Designing a minibinder against a bacterial HPt domain

A histidine, the kind of residue that gives histidine phosphotransfer (HPt) domains their name, sits on one helix of this binding site, in a mostly helical surface of leucines, glycines and charged side chains. The target is a bacterial HPt domain-containing protein, and the binder is a 93-residue minibinder that meets it with its second and third helices.

Target sequence: MITDNDMPQGKKIIIRVDSDLEDLIPGFLENRRRDITAIFEALERSDYDYIAGTGHTMKGVGGGYGFDAITDIGGSIEAAAQQKDPVKIKHCLDELSNYLQCIEIVFEPG

Starting binder: MSKKLSKEEQRELLAEAFFKSRDGIRERVDEEGGSLSEKDFFDMADELPASYADAAKYFDAETEEEREELRRSKKKMRLFLKEALKELRKKKQ

Co-folded model of the target and the binder:
């Protein structure tokens, strides 16, 4: 049965971001959503090198905007891909998808 | 790799990756201008600063001064990306 990722968690995750970065945030987050799709597709072809690389990028860029969870999840994806563990990779993707649906961004002066 | 670079060598790697990322993005924005999509821009922002992020992770900040040094470098990259996006949008007008 298809799992609907729109199922509410009942709460929001508040992320405070420097208002100077506001213009960068939508494009950054859209790439994270595309990462989810791309990693699922890579799993279908067992392309663990691609998955590890995408997790590495996610780990590297997440903290720069204040999304520490993206850094942590990216690191977990990278590690799981290095172990060729598709179950753990799928768990990480579900976690990322839920995080992106639950965040609420508050822009504050720096 | 078993050999660890000195802190000075780590600074050199960080600076090299920073300028390579900055110059690569600036060149694309300058050359392609209004034909560069915002999607293309954000794909570059993932790839080029990710190479910088590798150098930043390798920097291995051990002192508070080194952690602040790294934090300032990361802020400079973010401010560059903000200015580059602003320039792209201006050229698309």
């Amino acid at each position: 049965m298809i799992t609907d990722n729109d199922m509410p968690q009942g709460k929001k995750i508040i992320i405070r971001v420097d208002s100077d970065l506001e213009d960068l945030i939508p494009g950054f987050l859209e790439n994270r959503r595309r990462d989810i799709t791309a990693i699922f597709e890579a799993l279908e072809r067992s392309d663990y090198d691609y998955i590890a690389g995408t997790g590495h990028t996610m780990k590297g860029v997440g903290g720069g905007y204040g999304f520490d969870a993206i850094t942590d999840i990216g690191g977990s994806i990278e590690a799981a891909a290095q172990q060729k563990d598709p179950v753990k990779i799928k768990h990480c993707l579900d976690e990322l998808s839920n995080y992106l649906q639950c965040i609420e961004i508050v822009f504050e002066p720096g | 790799m078993s050999k660890k670079l000195s802190k000075e060598e780590q600074r050199e790697l960080l600076a090299e990756a920073f300028f390579k990322s900055r110059d690569g993005i600036r060149e694309r924005v300058d050359e392609e201008g209004g034909s560069l999509s915002e999607k293309d821009f954000f794909d570059m922002a993932d790839e080029l600063p990710a190479s910088y992020a590798d150098a930043a992770k390798y920097f291995d900040a051990e002192t508070e001064e080194e952690r602040e040094e790294l934090r300032r470098s990361k802020k400079k990259m973010r401010l560059f990306l903000k200015e580059a996006l602003k320039e792209l949008r201006k050229k698309k007008q």

No affinity measurements support what follows; every structure and outcome is a computed prediction. Each candidate is made from, and compared with, the best design so far, called the parent sequence.

1. Problem: Is the L85->K candidate predicted to outperform the parent sequence in binding the target? Solution: No; it is predicted to underperform badly. In the parent, L85 on binder helix 3 rests against the target's D23 and L24. With lysine there, no reliable complex emerges. A positive charge might seem to suit D23, but covering the hydrophobic L24 probably matters more. The swap is dropped.

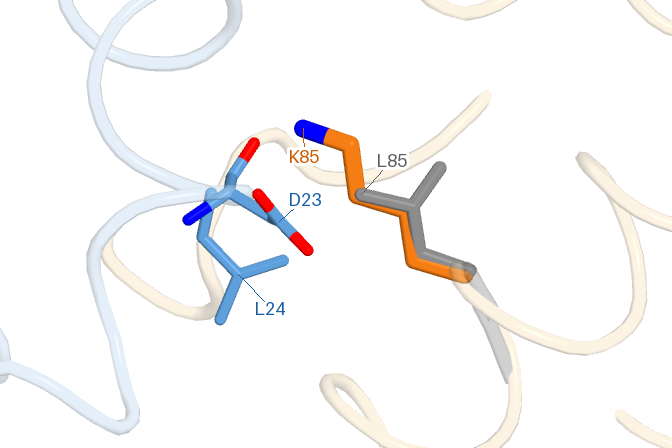
L85->K laid onto the parent's pose near target D23 and L24, with the old side chain gray, the new one orange and target residues blue. In every panel, a dashed line is a polar contact in that particular model; the text counts only contacts that most of the models share.

2. Problem: Which better describes the modelled D46->G candidate, a stronger binder than the parent sequence or a weaker one? Solution: A much weaker one, by prediction. D46, on binder helix 2, lies against the target's N31, hydrogen bonds to it and forms a salt bridge with target R32. Glycine has no side chain for any of these jobs and tends to loosen a helix, which may be why the binder finds no settled position. D46 stays.

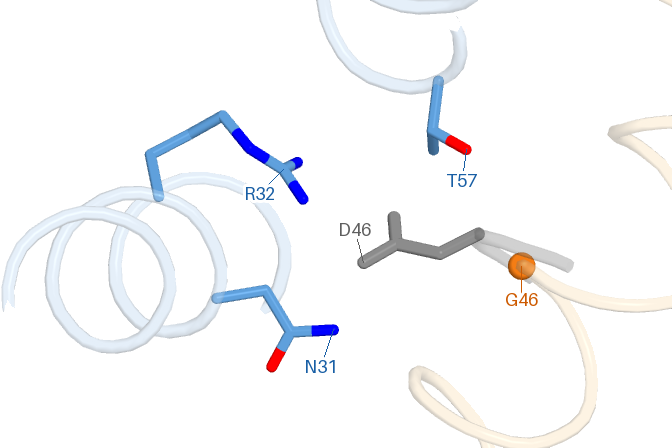
D46->G superimposed on the parent's pose, with target N31, R32 and T57.

3. Problem: Is the K82->D candidate expected to keep, gain or lose binding? Solution: It is likely to lose a great deal. K82, on binder helix 3, leans on the target's D20 and pairs with its charge. The candidate cannot be placed with confidence, plausibly because aspartate turns that attraction into repulsion in an already acidic area. The parent sequence stands.

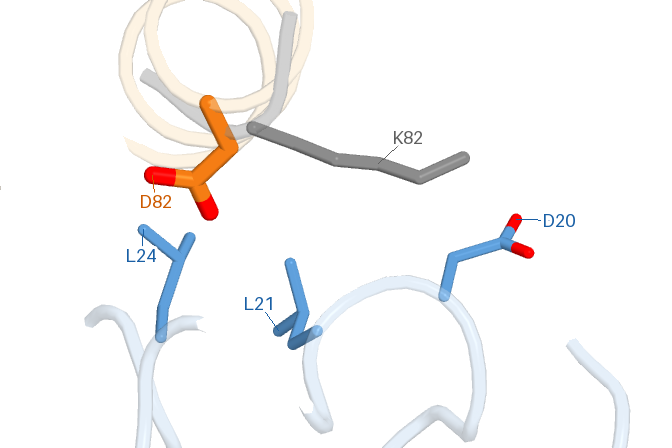
K82->D overlaid on the parent's pose, beside target D20, L21 and L24.

4. Problem: What is the predicted binding consequence of K57->Q? Solution: Improvement, and a large one. K57, on binder helix 2, holds its positive charge close to the target's K59. Glutamine remains long and polar but is neutral, and it only grazes K59. The gain therefore seems to come from relieving repulsion, with no new bond needed. This candidate becomes the parent sequence.

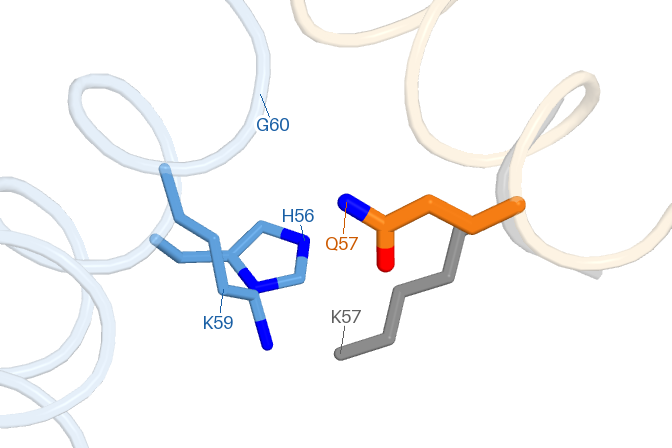
K57->Q near target H56, K59 and G60.

5. Problem: After K82->W, how well is the binder expected to bind? Solution: Probably far less well than before. In this parent, binder K82 still lies against target D20, although without a steady salt bridge. Tryptophan leaves the binding arrangement uncertain. A bulky, uncharged ring is presumably a poor substitute for a flexible cation beside a carboxylate, and the swap is discarded.

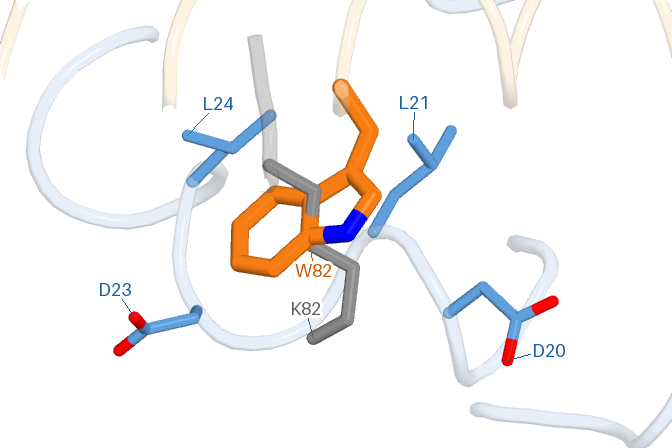
K82->W with target D20, L21, D23 and L24.

6. Problem: Is there any predicted binding penalty from D46->H? Solution: Yes, a heavy one. Binder D46 supplies a hydrogen bond to target N31 and a salt bridge to target R32, whereas the histidine candidate has no dependable placement. Histidine can form hydrogen bonds, but it is larger and offers the arginine no negative charge, so polarity alone appears insufficient. The parent keeps its aspartate.

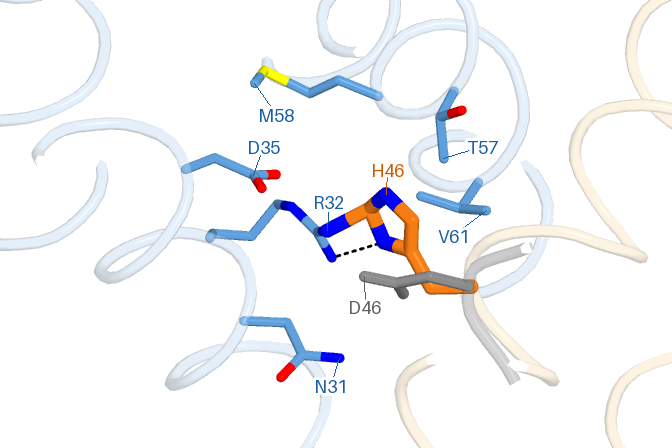
D46->H among target N31, R32, D35, T57, M58 and V61.

7. Problem: Is it fair to say that K82->F outperforms the parent sequence in predicted binding? Solution: No; it falls far short. Binder K82 rests on target D20 alone, while phenylalanine spreads across D20, L21, D23 and L24. The wider contact does not explain the decline. One possibility is that the ring shields acidic groups from water while removing the positive charge that complemented them. K82 is retained.

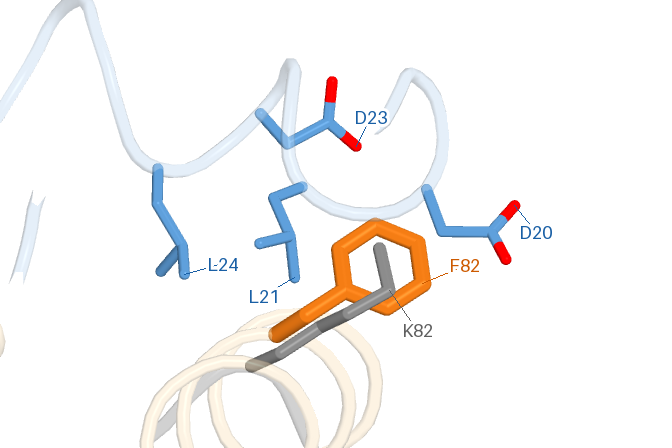
K82->F alongside target D20, L21, D23 and L24.

8. Problem: Is the D46->H + L85->K candidate predicted to be a stronger or a weaker binder than the parent sequence? Solution: Much weaker. The swaps replace the binder's partner for target N31 and R32 and its nonpolar contact with target D23 and L24, and no trustworthy complex results. Each swap has already done badly alone, and combining them brings no rescue. Neither is carried forward.

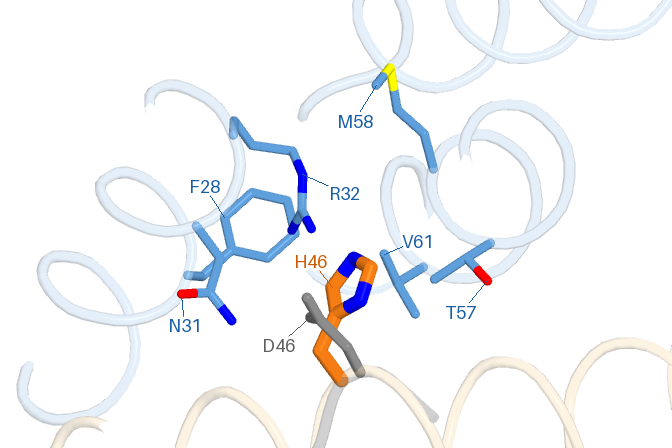
The D46->H swap laid onto the parent's pose, with target F28, N31, R32, T57, M58 and V61.

9. Problem: Should we expect D46->N + L79->F to keep, gain or lose binding? Solution: A large loss is likely. In the parent, binder D46 bonds to target N31 and R32, and L79 on binder helix 3 touches target D20. The candidate's position on the target is unresolved. Asparagine has nearly the shape of aspartate without its charge, which makes the missing salt bridge a suspect, but this pair alone cannot separate the two effects. Both swaps are set aside.

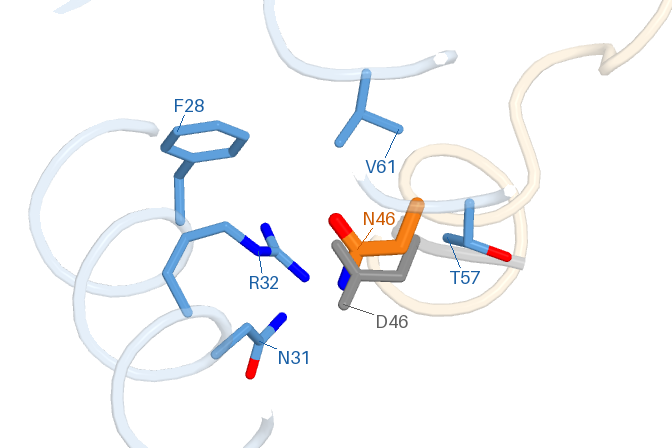
The D46->N swap near target F28, N31, R32, T57 and V61.

10. Problem: What verdict describes the computed effect of F42->M + P49->A on binding? Solution: Improvement. Both positions lie on binder helix 2. F42 packs against target L24 and G27, with a backbone hydrogen bond to N31; M42 gives up that bond but keeps the packing and also reaches target F28. P49 has no consistent target contact, whereas A49 meets target V61. Elsewhere, binder K75 gains salt bridges to target D18 and D20. Flexible methionine may fit the surface better, and alanine may make a more regular helix than proline, but neither can be credited separately. Both enter the parent sequence.

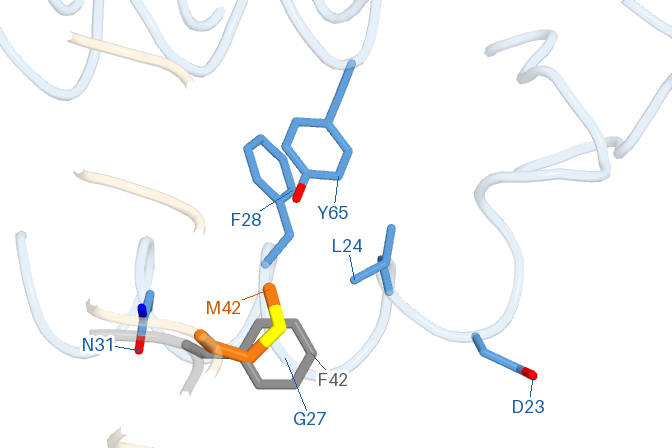
The F42->M swap with target D23, L24, G27, F28, N31 and Y65.

11. Problem: How well is the binder predicted to bind after D46->Y? Solution: Probably much less well than before. Binder D46 now touches target V61 as well as bonding to N31 and R32. With tyrosine, no clear binding mode appears. Its ring might seem a good neighbor for valine, but it is bulky and, like every other replacement so far, lacks the negative charge that R32 seems to need. The parent sequence is unchanged.

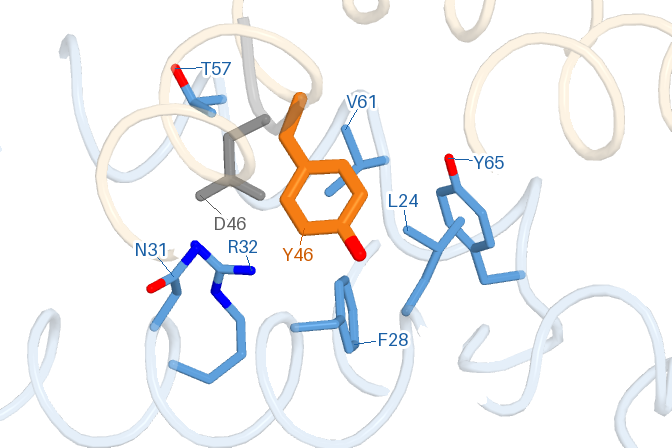
D46->Y among target L24, F28, N31, R32, T57, V61 and Y65.

12. Problem: Does L85->F carry any predicted binding penalty? Solution: None; it is a bonus. Binder F85 covers the same target residues as the leucine, D23 and L24. The neighboring contacts shift: binder F41 now packs against target L24, binder L81 largely withdraws from it, and binder R89 loses its salt bridge to target D23. A broader nonpolar side chain may cover this spot well enough to outweigh those losses, in keeping with the poor showing of lysine. This candidate is the new parent sequence.

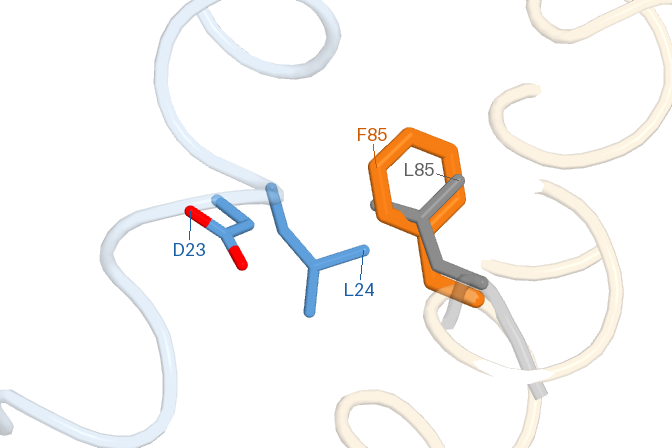
L85->F beside target D23 and L24.

13. Problem: Would D46->K + K82->R be expected to outperform the parent sequence in binding? Solution: No; it is predicted to do far worse. In the parent, binder D46 contacts target N31, R32 and V61, and binder K82 forms a salt bridge with target D20. The candidate yields no convincing complex. Lysine at 46 would confront R32 with a like charge, the likelier cause given the earlier swaps there. Arginine at 82 preserves the charge, but its own effect is unknown. Neither is kept.

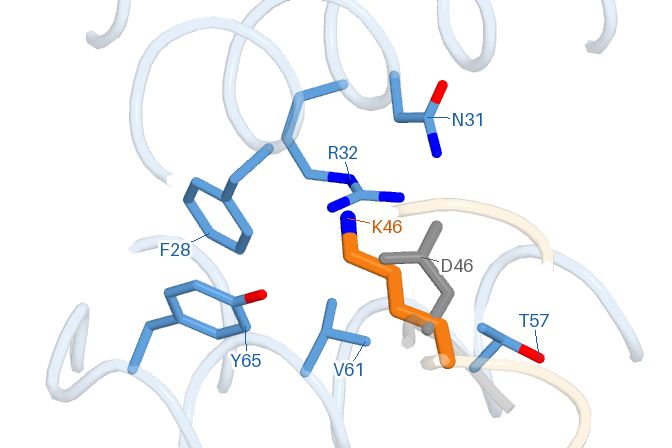
The D46->K swap superimposed on the parent's pose, with target F28, N31, R32, T57, V61 and Y65.

14. Problem: Does L79->F make a stronger or a weaker predicted binder than the parent sequence? Solution: Neither; the two are expected to bind about equally. Binder L79 rests on target D20, and phenylalanine only brushes it, so this contact seems to contribute little. The result also points toward D46->N as the cause of the loss in candidate 9, although that candidate had a different parent. L79 remains.

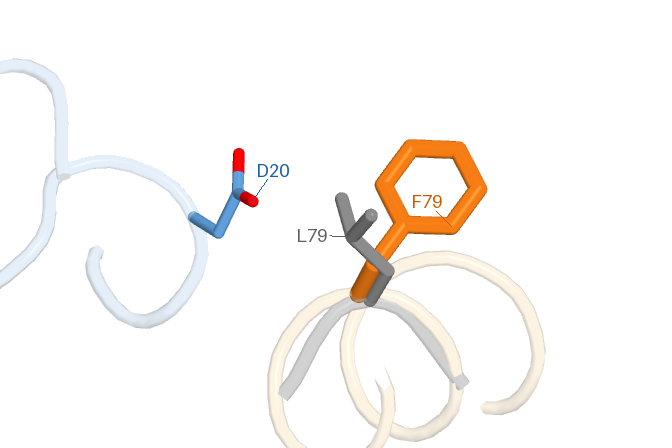
L79->F next to target D20.

15. Problem: Is L81->F expected to keep, gain or lose binding? Solution: It is likely to lose binding. At position 81 on binder helix 3, both leucine and phenylalanine only skim target L24 and Y65. The differences show up on helix 2, where binder D46 and A49 stop packing against target V61 and binder D54 no longer packs against target H56. The larger ring may alter how the binder's helices sit together. The swap is dropped.

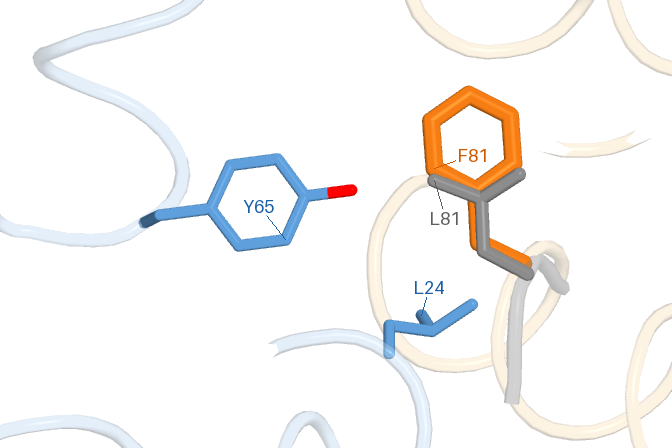
L81->F near target L24 and Y65.

16. Problem: What does L81->I do to predicted binding? Solution: Decline, and a steep one. Binder I81 sits more firmly on target L24 than the leucine does. However, binder F41 loses its contact with L24, and binder K75 loses its salt bridges to target D18 and D20. Isoleucine branches close to the backbone and may displace its neighbors. Together with the phenylalanine result, this suggests that leucine's shape helps position other interface residues. L81 stays.

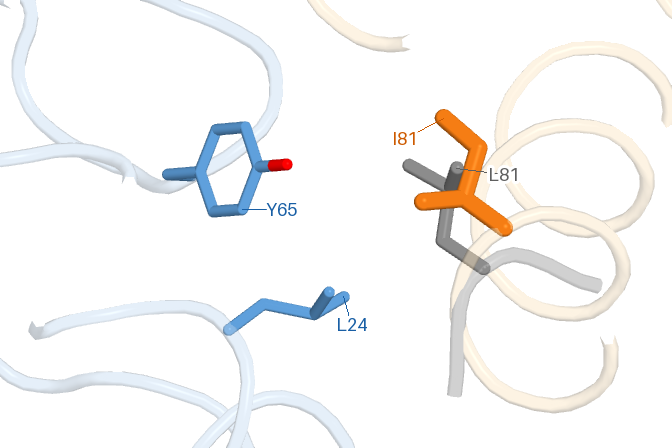
L81->I with target L24 and Y65.

17. Problem: After A49->Y, how well is the binder expected to bind? Solution: Probably about as well as before. Binder A49 touches target V61, and tyrosine extends that contact to G64 and Y65. Meanwhile, binder K75 loses its salt bridges to target D18 and D20, and binder R78 loses its hydrogen bond to the backbone of target G64. The extra packing and the lost polar bonds may roughly cancel. The parent keeps A49.

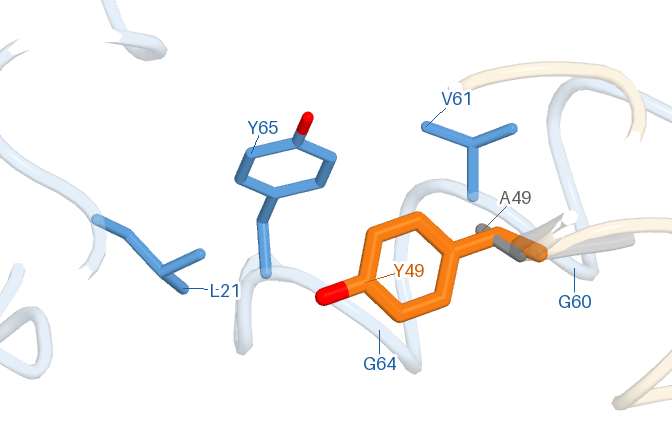
A49->Y among target L21, G60, V61, G64 and Y65.

The best design overall is candidate 12, which carries F42->M + P49->A + K57->Q + L85->F. It is predicted to bind far better than the starting design, and its modelled interface is a confident one.

Final binder: MSKKLSKEEQRELLAEAFFKSRDGIRERVDEEGGSLSEKDFMDMADELAASYADAAQYFDAETEEEREELRRSKKKMRLFLKEAFKELRKKKQ

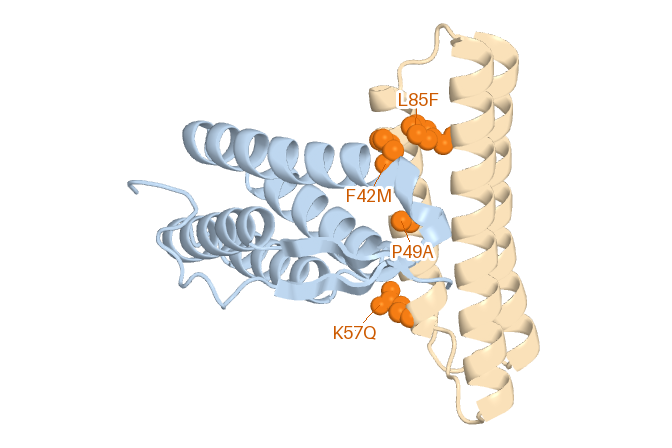
The whole final complex, with the target pale blue, the binder pale orange and the side chains that differ from the start as orange spheres.

The predictions favor a binder that matches this target's charges and covers its hydrophobic patch. On binder helix 2, they favor aspartate at 46, facing target N31 and R32; every candidate that replaces it fares far worse. At 57 they prefer neutral glutamine to a positive charge beside target K59. On helix 3, they favor lysine at 82 against target D20 over an acidic or aromatic side chain. Binder K75 and R78 add salt bridges to the same acidic region, though neither is tested by a swap.

Around target L24, the predictions favor nonpolar side chains: phenylalanine at binder position 85, where lysine is best avoided, and methionine at 42, supported as a pair with alanine at 49 against target V61. Position 81 does best as leucine despite its light contact, while 79 tolerates phenylalanine and 49 tolerates tyrosine without gain. The changes to avoid are those that set like charges together, remove the partners of target R32 and D20, or add local packing at the expense of contacts elsewhere.